# Reshaping a minibinder against a Promicromonosporaceae ATP-binding protein

The target was an ATP-binding protein from Promicromonosporaceae. Its site was a largely helical surface where arginines bordered a strip of nonpolar side chains.

Target sequence: MTAVPDEPLLVLVGGVPGAGKSTLLARVADDHPGARVLDPDPYRRRLAALLPGVPYRFCRPVVHTRHAVTTLGAVLRGPAASPEGVILVHDPATRPGRREALARLARSCGWRPVLVVVDVPRQAALDGQSERGRVVRPRSFARHWERWAAQRSELAAAATRRRPLGSWAEVHVVDRTTALPAVRGLLGRRSGDLRGAAVGPDGGARFVRGQGPGRGHEPVRACSRTASATASATRWSNTPGMM

The binder was a 72-residue design whose acidic first helix faced the arginines, while its second helix lay along the nonpolar strip.

Starting sequence: QDDSLDDLLDDFDEAFDDALDDPWDALARAIDSGNPRSILSAFIDLFRSMISAMLAFLAHAAHNDDDDDDDQ

In silico complex, binder last:
């Protein structure tokens, strides 16, 4: 069955803190500037830069709540409000009931929900937190890890059988090396929606990508645009001072 | 230690998500019902719960800072 190239996707990128979710999402944003990436980490860094004298314990509730509200709003607007029909959401996704409710909501709003969980050894996740400078308290990490460990076999079995799980149309359990190829594969099956962007392998139809919102395009592009915002977020992720 | 307040502030993400379990369940049930008024009410309650949880933890954090002033 050829993929329906215009299937709108909601991709929930899960995994315990430190698994590599933000790194994966930053690389996806580089590869697919039309995809909307919802990750609290760039917002956290922007808020910290705006409020340098404020201890993070006062910023954390704002960052977490904003991410939850933004995610809910993006899902509710549905694919018709998204020019590329793709959103990717950063969420540890270790609460199975909450995860299933989100998938059901996404389907009701016209999305095809796909779960991608980045699975790493416990120590690798702990090392990843230190490398990024975002260290979750040991008790909070342990709760995430315990919930993940309790589900690990079931999620891996669903991914191996390549079958839906509850309301999730696809489940992928990946590691840090297979994560980006897996997401590229998902988005490549939708390449019909990106045909204009891929017409000239090295030149032809670039403006199509840049003008998706076309007349909507804008100069706006202006502002542009979602693509522009995605690129900006990507640069933050690639800044040498960032961990 | 029973004073888990400091732990709660350090674990805000977990406490926030715990507070939202019931509103999310109510939304899922409202979607199953197909009743537009129930669905709208459940969305409003979910948004309100998100904001209320955030404000409660911020107020709690501010109150604990004020406790140090009693020792002047």
């Amino acid at each position: 069955m050829t993929a329906v190239p215009d299937e709108p996707l909601l991709v929930l990128v899960g995994g315990v803190p430190g698994a590599g979710k933000s790194t994966l999402l930053a690389r996806v944003a580089d590869d697919h500037p039309g995809a909307r990436v919802l990750d609290p980490d760039p917002y956290r860094r922007r808020l910290a830069a705006l409020l340098p004298g404020v201890p993070y314990r006062f910023c954390r509730p704002v960052v977490h709540t904003r991410h939850a509200v933004t995610t809910l709003g993006a899902v509710l607007r549905g694919p018709a409000a998204s020019p590329e029909g793709v959103i990717l959401v950063h969420d540890p996704a270790t609460r199975p009931g909450r995860r299933e409710a989100l998938a059901r909501l996404a389907r009701s709003c016209g999305w095809r929900p796909v779960l991608v969980v980045v699975d790493v050894p416990r120590q690798a996740a702990l090392d990843g937190q230190s490398e990024r400078g975002r260290v979750v308290r040991p008790r909070s990490f342990a709760r995430h890890w315990e919930r993940w460990a309790a589900q690990r076999s079931e999620l891996a079995a669903a991914a191996t059988r390549r079958r839906p799980l509850g309301s999730w149309a696809e489940v992928h359990v990946v590691d840090r090396t297979t994560a980006l190829p897996a997401v590229r594969g998902l988005l490549g099956r939708r390449s019909g929606d990106l045909r204009g962007a891929a017409v000239g392998p090295d030149g032809g139809a670039r403006f199509v990508r840049g003008q998706g919102p076309g007349r909507g395009h804008e100069p706006v592009r202006a502002c542009s645009r979602t693509a522009s915002a995605t690129a900006s977020a990507t640069r933050w992720s690639n800044t040498p001072g960032m961990m | 230690q029973d004073d888990s307040l400091d732990d709660l502030l350090d674990d805000f993400d977990e406490a926030f998500d715990d507070a939202l379990d019931d509103p999310w369940d109510a939304l899922a049930r409202a979607i199953d019902s197909g009743n537009p008024r129930s669905i709208l009410s459940a969305f409003i309650d979910l948004f309100r719960s998100m904001i209320s949880a955030m404000l409660a933890f911020l107020a709690h954090a501010a109150h604990n800072d004020d406790d140090d002033d009693d020792d002047q």

Every structure and effect described here was predicted, and none was measured. Each mutant was compared with the baseline, meaning the best design up to that point.

## 1. D32K

Binder Asp32, in the first helix, formed a salt bridge with target Arg104. The predicted effect of D32K on binding was a probable impairment. The mutant could not be placed reliably, but lysine plausibly turned attraction to the arginine into repulsion. Asp32 stayed.

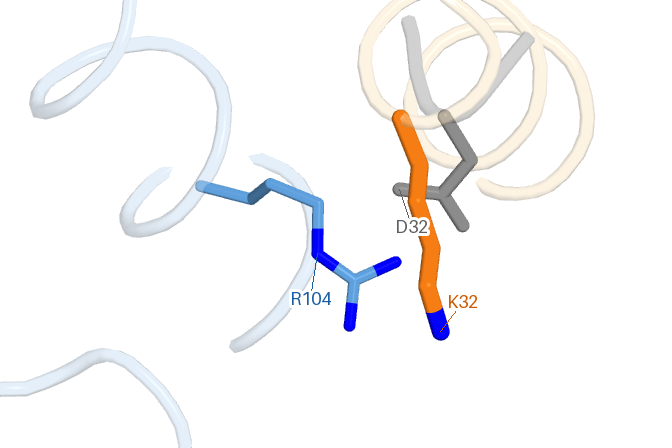
D32K beside target Arg104, with the old side chain in gray, the new one in orange and the target in blue. Throughout, dashed lines are the polar contacts of just the one model drawn; the text counts only contacts that most of the models share.

## 2. A28Y

Binder Ala28, in the first helix, rested against target Ala101. Modelled binding of the A28Y mutant showed a loss relative to the baseline, and it was dropped. No dependable complex emerged, though tyrosine may have been too large for this close approach between helices.

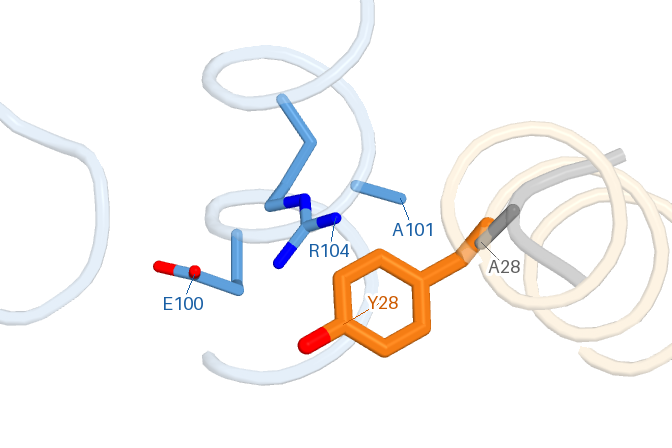
A28Y with target Glu100, Ala101 and Arg104.

## 3. E14L, L46F and L58M

Binder Glu14 paired with target Arg95 and Arg147 and touched Arg143. In the second helix, Leu46 met target Leu72, and Leu58 met target Phe58 and Pro61. When E14L, L46F and L58M were introduced, predicted binding was weakened, so none was kept. A charge had vanished and two nonpolar side chains had changed shape, but without a trustworthy structure the cause remained open.

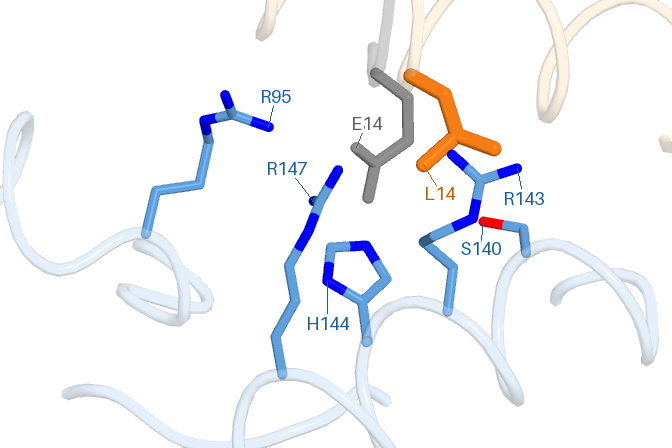
E14L with target Arg95, Arg143 and Arg147.

## 4. E14D and M54T

E14D shortened the binder's arginine-facing Glu14, and M54T replaced a second-helix methionine lying against target Pro61, Val62 and Thr65. The computed verdict was a probable impairment, and the baseline stood. The binding geometry was uncertain. Short, polar threonine may have covered that patch poorly, although it was not tested alone.

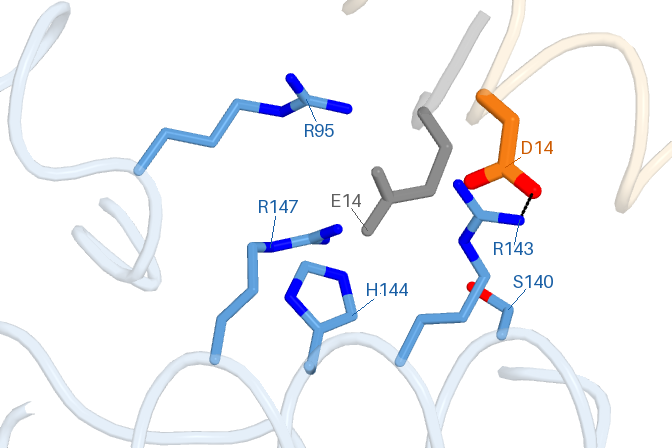
E14D with target Arg95, Arg143 and Arg147.

## 5. L27P

Binder Leu27, within the first helix, leaned on target Leu105. For the L27P mutant, the prediction was a large loss of binding, with no credible placement on the target. Proline lacks the amide hydrogen that helical hydrogen bonding requires, so it probably distorted the helix besides removing a nonpolar contact. Leucine was retained.

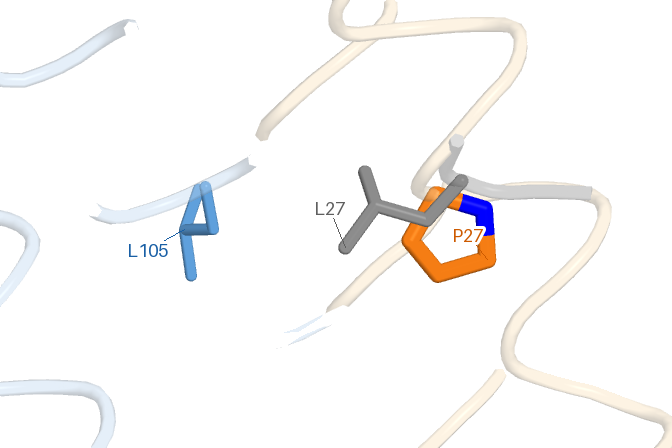
L27P beside target Leu105.

## 6. D21N and M50Q

Binder Asp21 made salt bridges with target Arg95 and Arg98, while binder Met50 covered target Ala68 and Val69. With D21N and M50Q introduced, binding was predicted to weaken, and both were discarded. The complex was poorly defined. Neutralizing the acid or putting a polar amide on a nonpolar surface could each have been responsible.

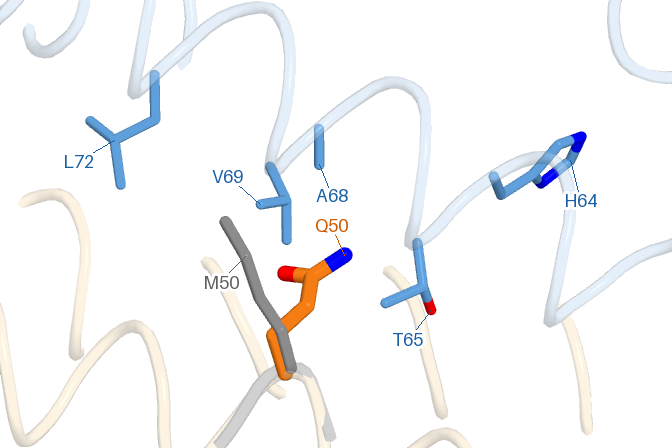
M50Q with target Thr65, Ala68 and Val69.

## 7. F12W, E14F and A61S

Binder Phe12 touched target Arg60, Pro61 and His64, binder Glu14 held its salt bridges, and binder Ala61 met target Phe58. Together, F12W, E14F and A61S were a probable wash for computed binding and were not adopted.

Trp12 made no lasting contact, Phe14 lay against target Arg139, Ser140 and Arg143, and Ser61 still met target Phe58. Binder Asp11 switched from target Arg143 to Arg139, and binder Asp18 took up Arg143. Neighboring acids may thus have compensated by changing partners.

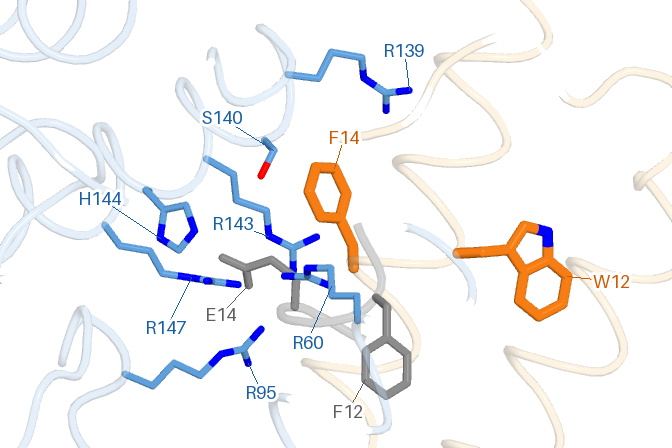
E14F and F12W with target Arg60, Arg139, Ser140 and Arg143.

## 8. L58Y

Binder Leu58 sat against target Phe58 and Pro61, at one end of the nonpolar strip. Modelled binding of the L58Y mutant showed a large gain, and it became the baseline.

Tyr58 kept those contacts, reached target Val62 and hydrogen-bonded to the backbone of target Phe58. The ring likely covered more nonpolar surface while the hydroxyl fixed its position. Elsewhere, binder Asp11 gained a salt bridge to target Arg139 and binder Ala28 a backbone hydrogen bond to target Arg104, while binder Phe12 left target Pro61 and His64.

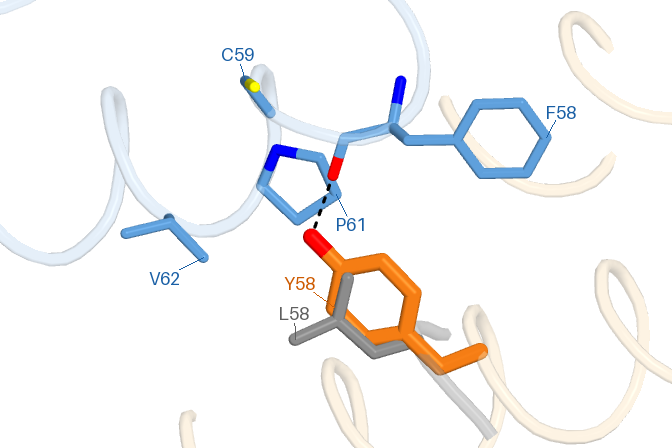
L58Y with target Phe58, Cys59, Pro61 and Val62.

## 9. D3E

Binder Asp3, near the amino terminus, only grazed target Arg137. When D3E was introduced, predicted binding was essentially unchanged. Glu3 found no stable partner, and binder Asp6 lost a salt bridge to target Arg57, suggesting that these peripheral contacts mattered little. Asp3 stayed.

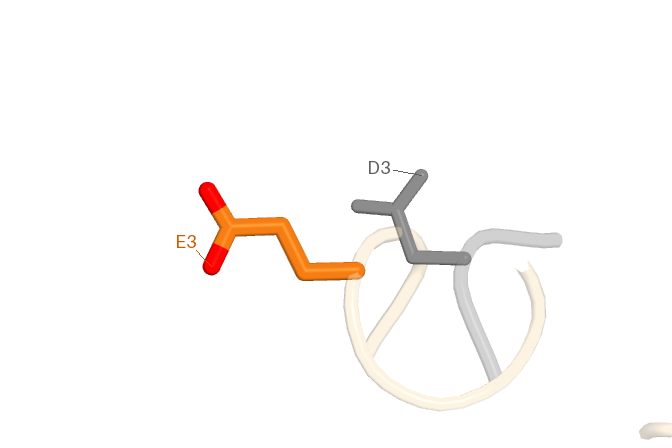
D3E, with the old binder laid onto the new pose and no target residue near enough to draw.

## 10. D32F and D65R

Binder Asp32 now rested against target Arg104, and Asp65, late in the second helix, brushed target Phe58. D32F with D65R was computed as a probable severe impairment and was rejected. No reliable arrangement was found. Removing acids and adding arginine plausibly suited this positive site poorly, echoing D32K, but the individual effects were not separated.

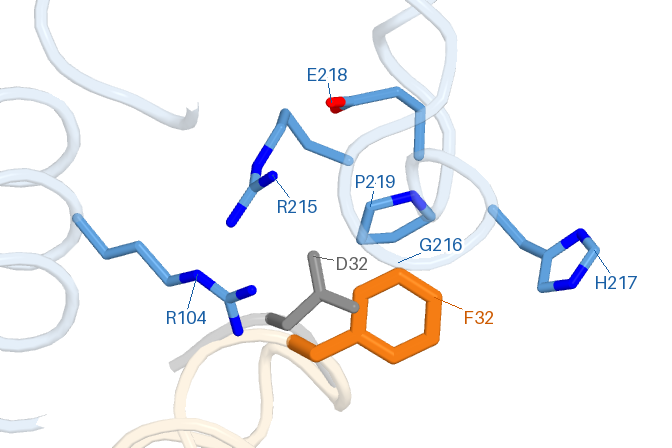
D32F, laid onto the earlier design's pose, with target Arg104, Arg215 and His217.

## 11. L9A and E14Q

Binder Leu9 touched target Arg57, and binder Glu14 now paired with target Arg143 and Arg147. Predicted binding with L9A and E14Q was at parity with the baseline, which stood. Ala9 scarcely reached Arg57, and Gln14 lay against Arg143 without salt bridges. The charge at position 14 again appeared dispensable.

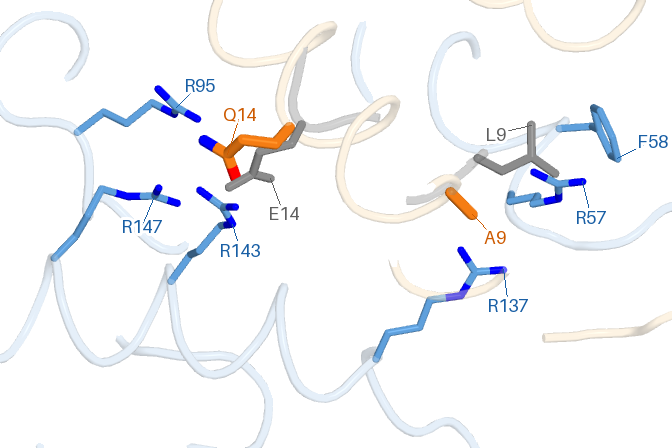
E14Q and L9A with target Arg57, Arg143 and Arg147.

## 12. D3E, E14D and A28G

Binder Asp3 skimmed target Arg137, and binder Glu14 bridged target Arg143 and Arg147. Binder Ala28 touched target Ala101 and Arg104. Introducing D3E, E14D and A28G left modelled binding about the same, so the baseline remained.

Glu3 had no steady partner, and Asp14 kept only Arg143. Gly28 gave up alanine's packing but preserved the backbone hydrogen bond to Arg104, suggesting that this position needed smallness more than a methyl group.

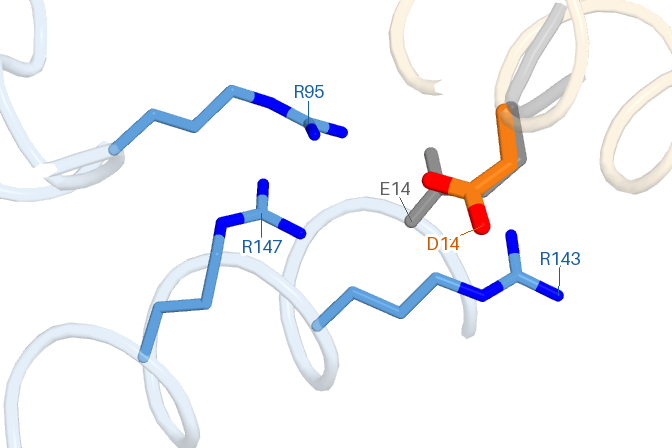
E14D with target Arg95, Arg143 and Arg147.

## 13. D17E and A28G

Binder Asp17 made a backbone hydrogen bond to target Arg98, and binder Ala28 still met target Ala101 and Arg104. D17E with A28G was a probable improvement in predicted binding, and both were carried forward.

Glu17 kept that bond, formed a salt bridge with Arg98 and hydrogen-bonded to target His64. Gly28 again retained only its backbone bond. Glutamate's longer reach was a plausible explanation, although neither mutation was tested alone.

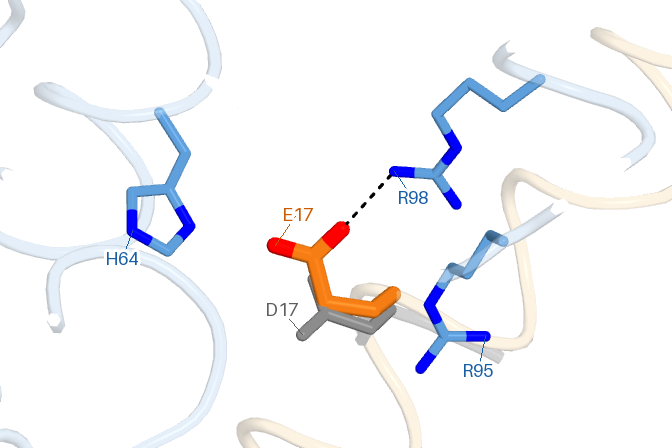
D17E with target His64, Arg95 and Arg98.

## 14. D6Y and E14D

In this baseline, binder Asp6 touched target Arg137, and binder Glu14 paired with target Arg147. Computed binding with D6Y and E14D showed parity, and neither was kept.

Asp14 bridged target Arg143 and Arg147 and touched Ser140. Tyr6 settled on nothing, and binder Asp7 lost its salt bridge to Arg137, so gains and losses may have cancelled.

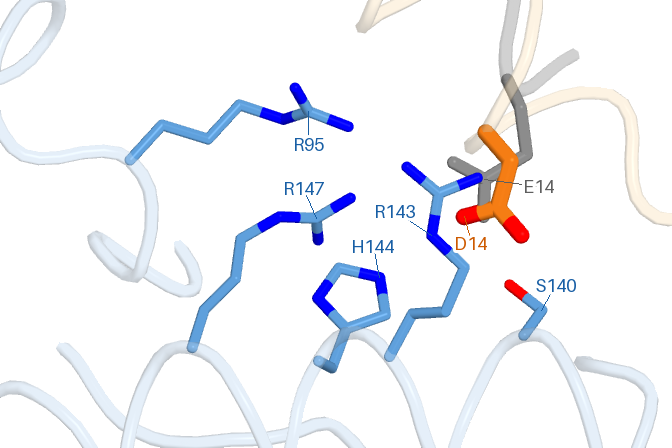
E14D with target Ser140, Arg143 and Arg147.

## 15. D2L, D6Y and M54L

Binder Asp2 had no persistent contact, binder Asp6 touched target Arg137, and binder Met54 covered target Pro61, Val62 and Thr65. When D2L, D6Y and M54L were introduced, predicted binding improved, and all were kept.

Leu2 remained unengaged, and Leu54 covered the same patch as methionine. Tyr6 now lay against target Pro55, Arg57 and Arg137. Binder Asp10 gained a salt bridge to target Arg60 and contact with Ser140, and binder Tyr58 regained target Val62. The new aromatic packing or leucine's lower flexibility could have helped, but no mutation was isolated, and the contacts did not explain why Tyr6 engaged only here.

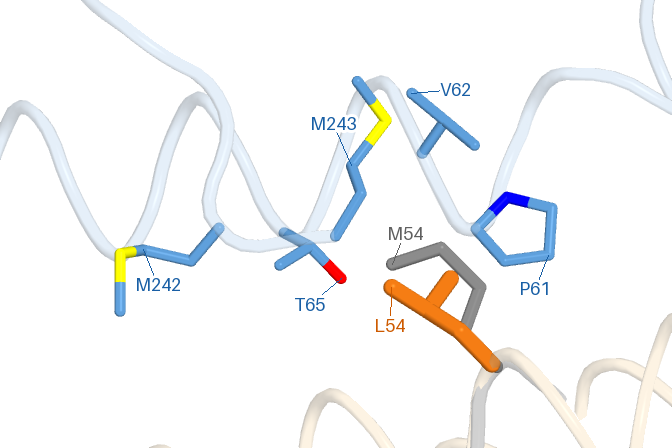
M54L with target Pro61, Val62 and Thr65.

## The resulting design and its interface

The best design was mutant 15, carrying D2L, D6Y, D17E, A28G, M54L and L58Y. It was predicted to bind far better than the start, with a confidently modelled interface.

Final sequence: QLDSLYDLLDDFDEAFEDALDDPWDALGRAIDSGNPRSILSAFIDLFRSMISALLAFYAHAAHNDDDDDDDQ

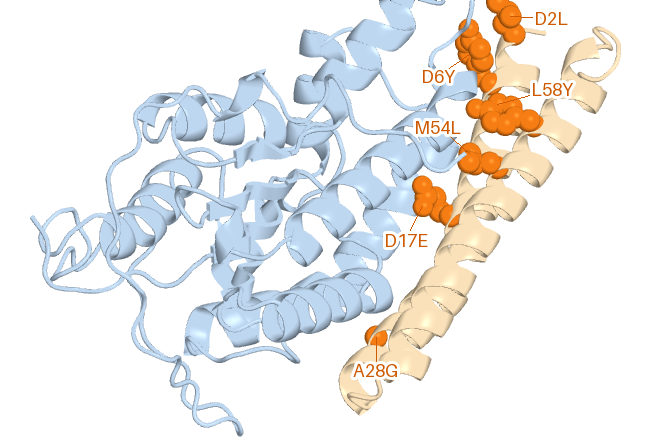
The final complex, with the target pale blue, the binder pale orange and side chains that differ from the start as orange spheres.

The predictions favored an acidic first helix, with binder Asp7, Asp10, Asp11, Asp13, Glu17, Asp18, Asp21 and Asp32 facing the target's arginines. Position 14 tolerated varied side chains, position 28 suited a small residue, and tyrosine at 6 depended on context.

They also favored nonpolar cover for the strip running from target Phe58 to Leu105, supplied by binder Phe16, Trp24, Ile31, Phe43, Phe47, Met50, Leu54 and Phe57, though most of these were never varied. The clearest single preference was tyrosine at binder position 58, which combined packing with a hydrogen bond to the target's backbone.

The predictions disfavored proline at 27, a bulky ring at 28 and lysine at 32. Less certainly, since the evidence came from combined mutations, they argued against polar residues at 50 and 54 and against losing the acids at 21 and 65.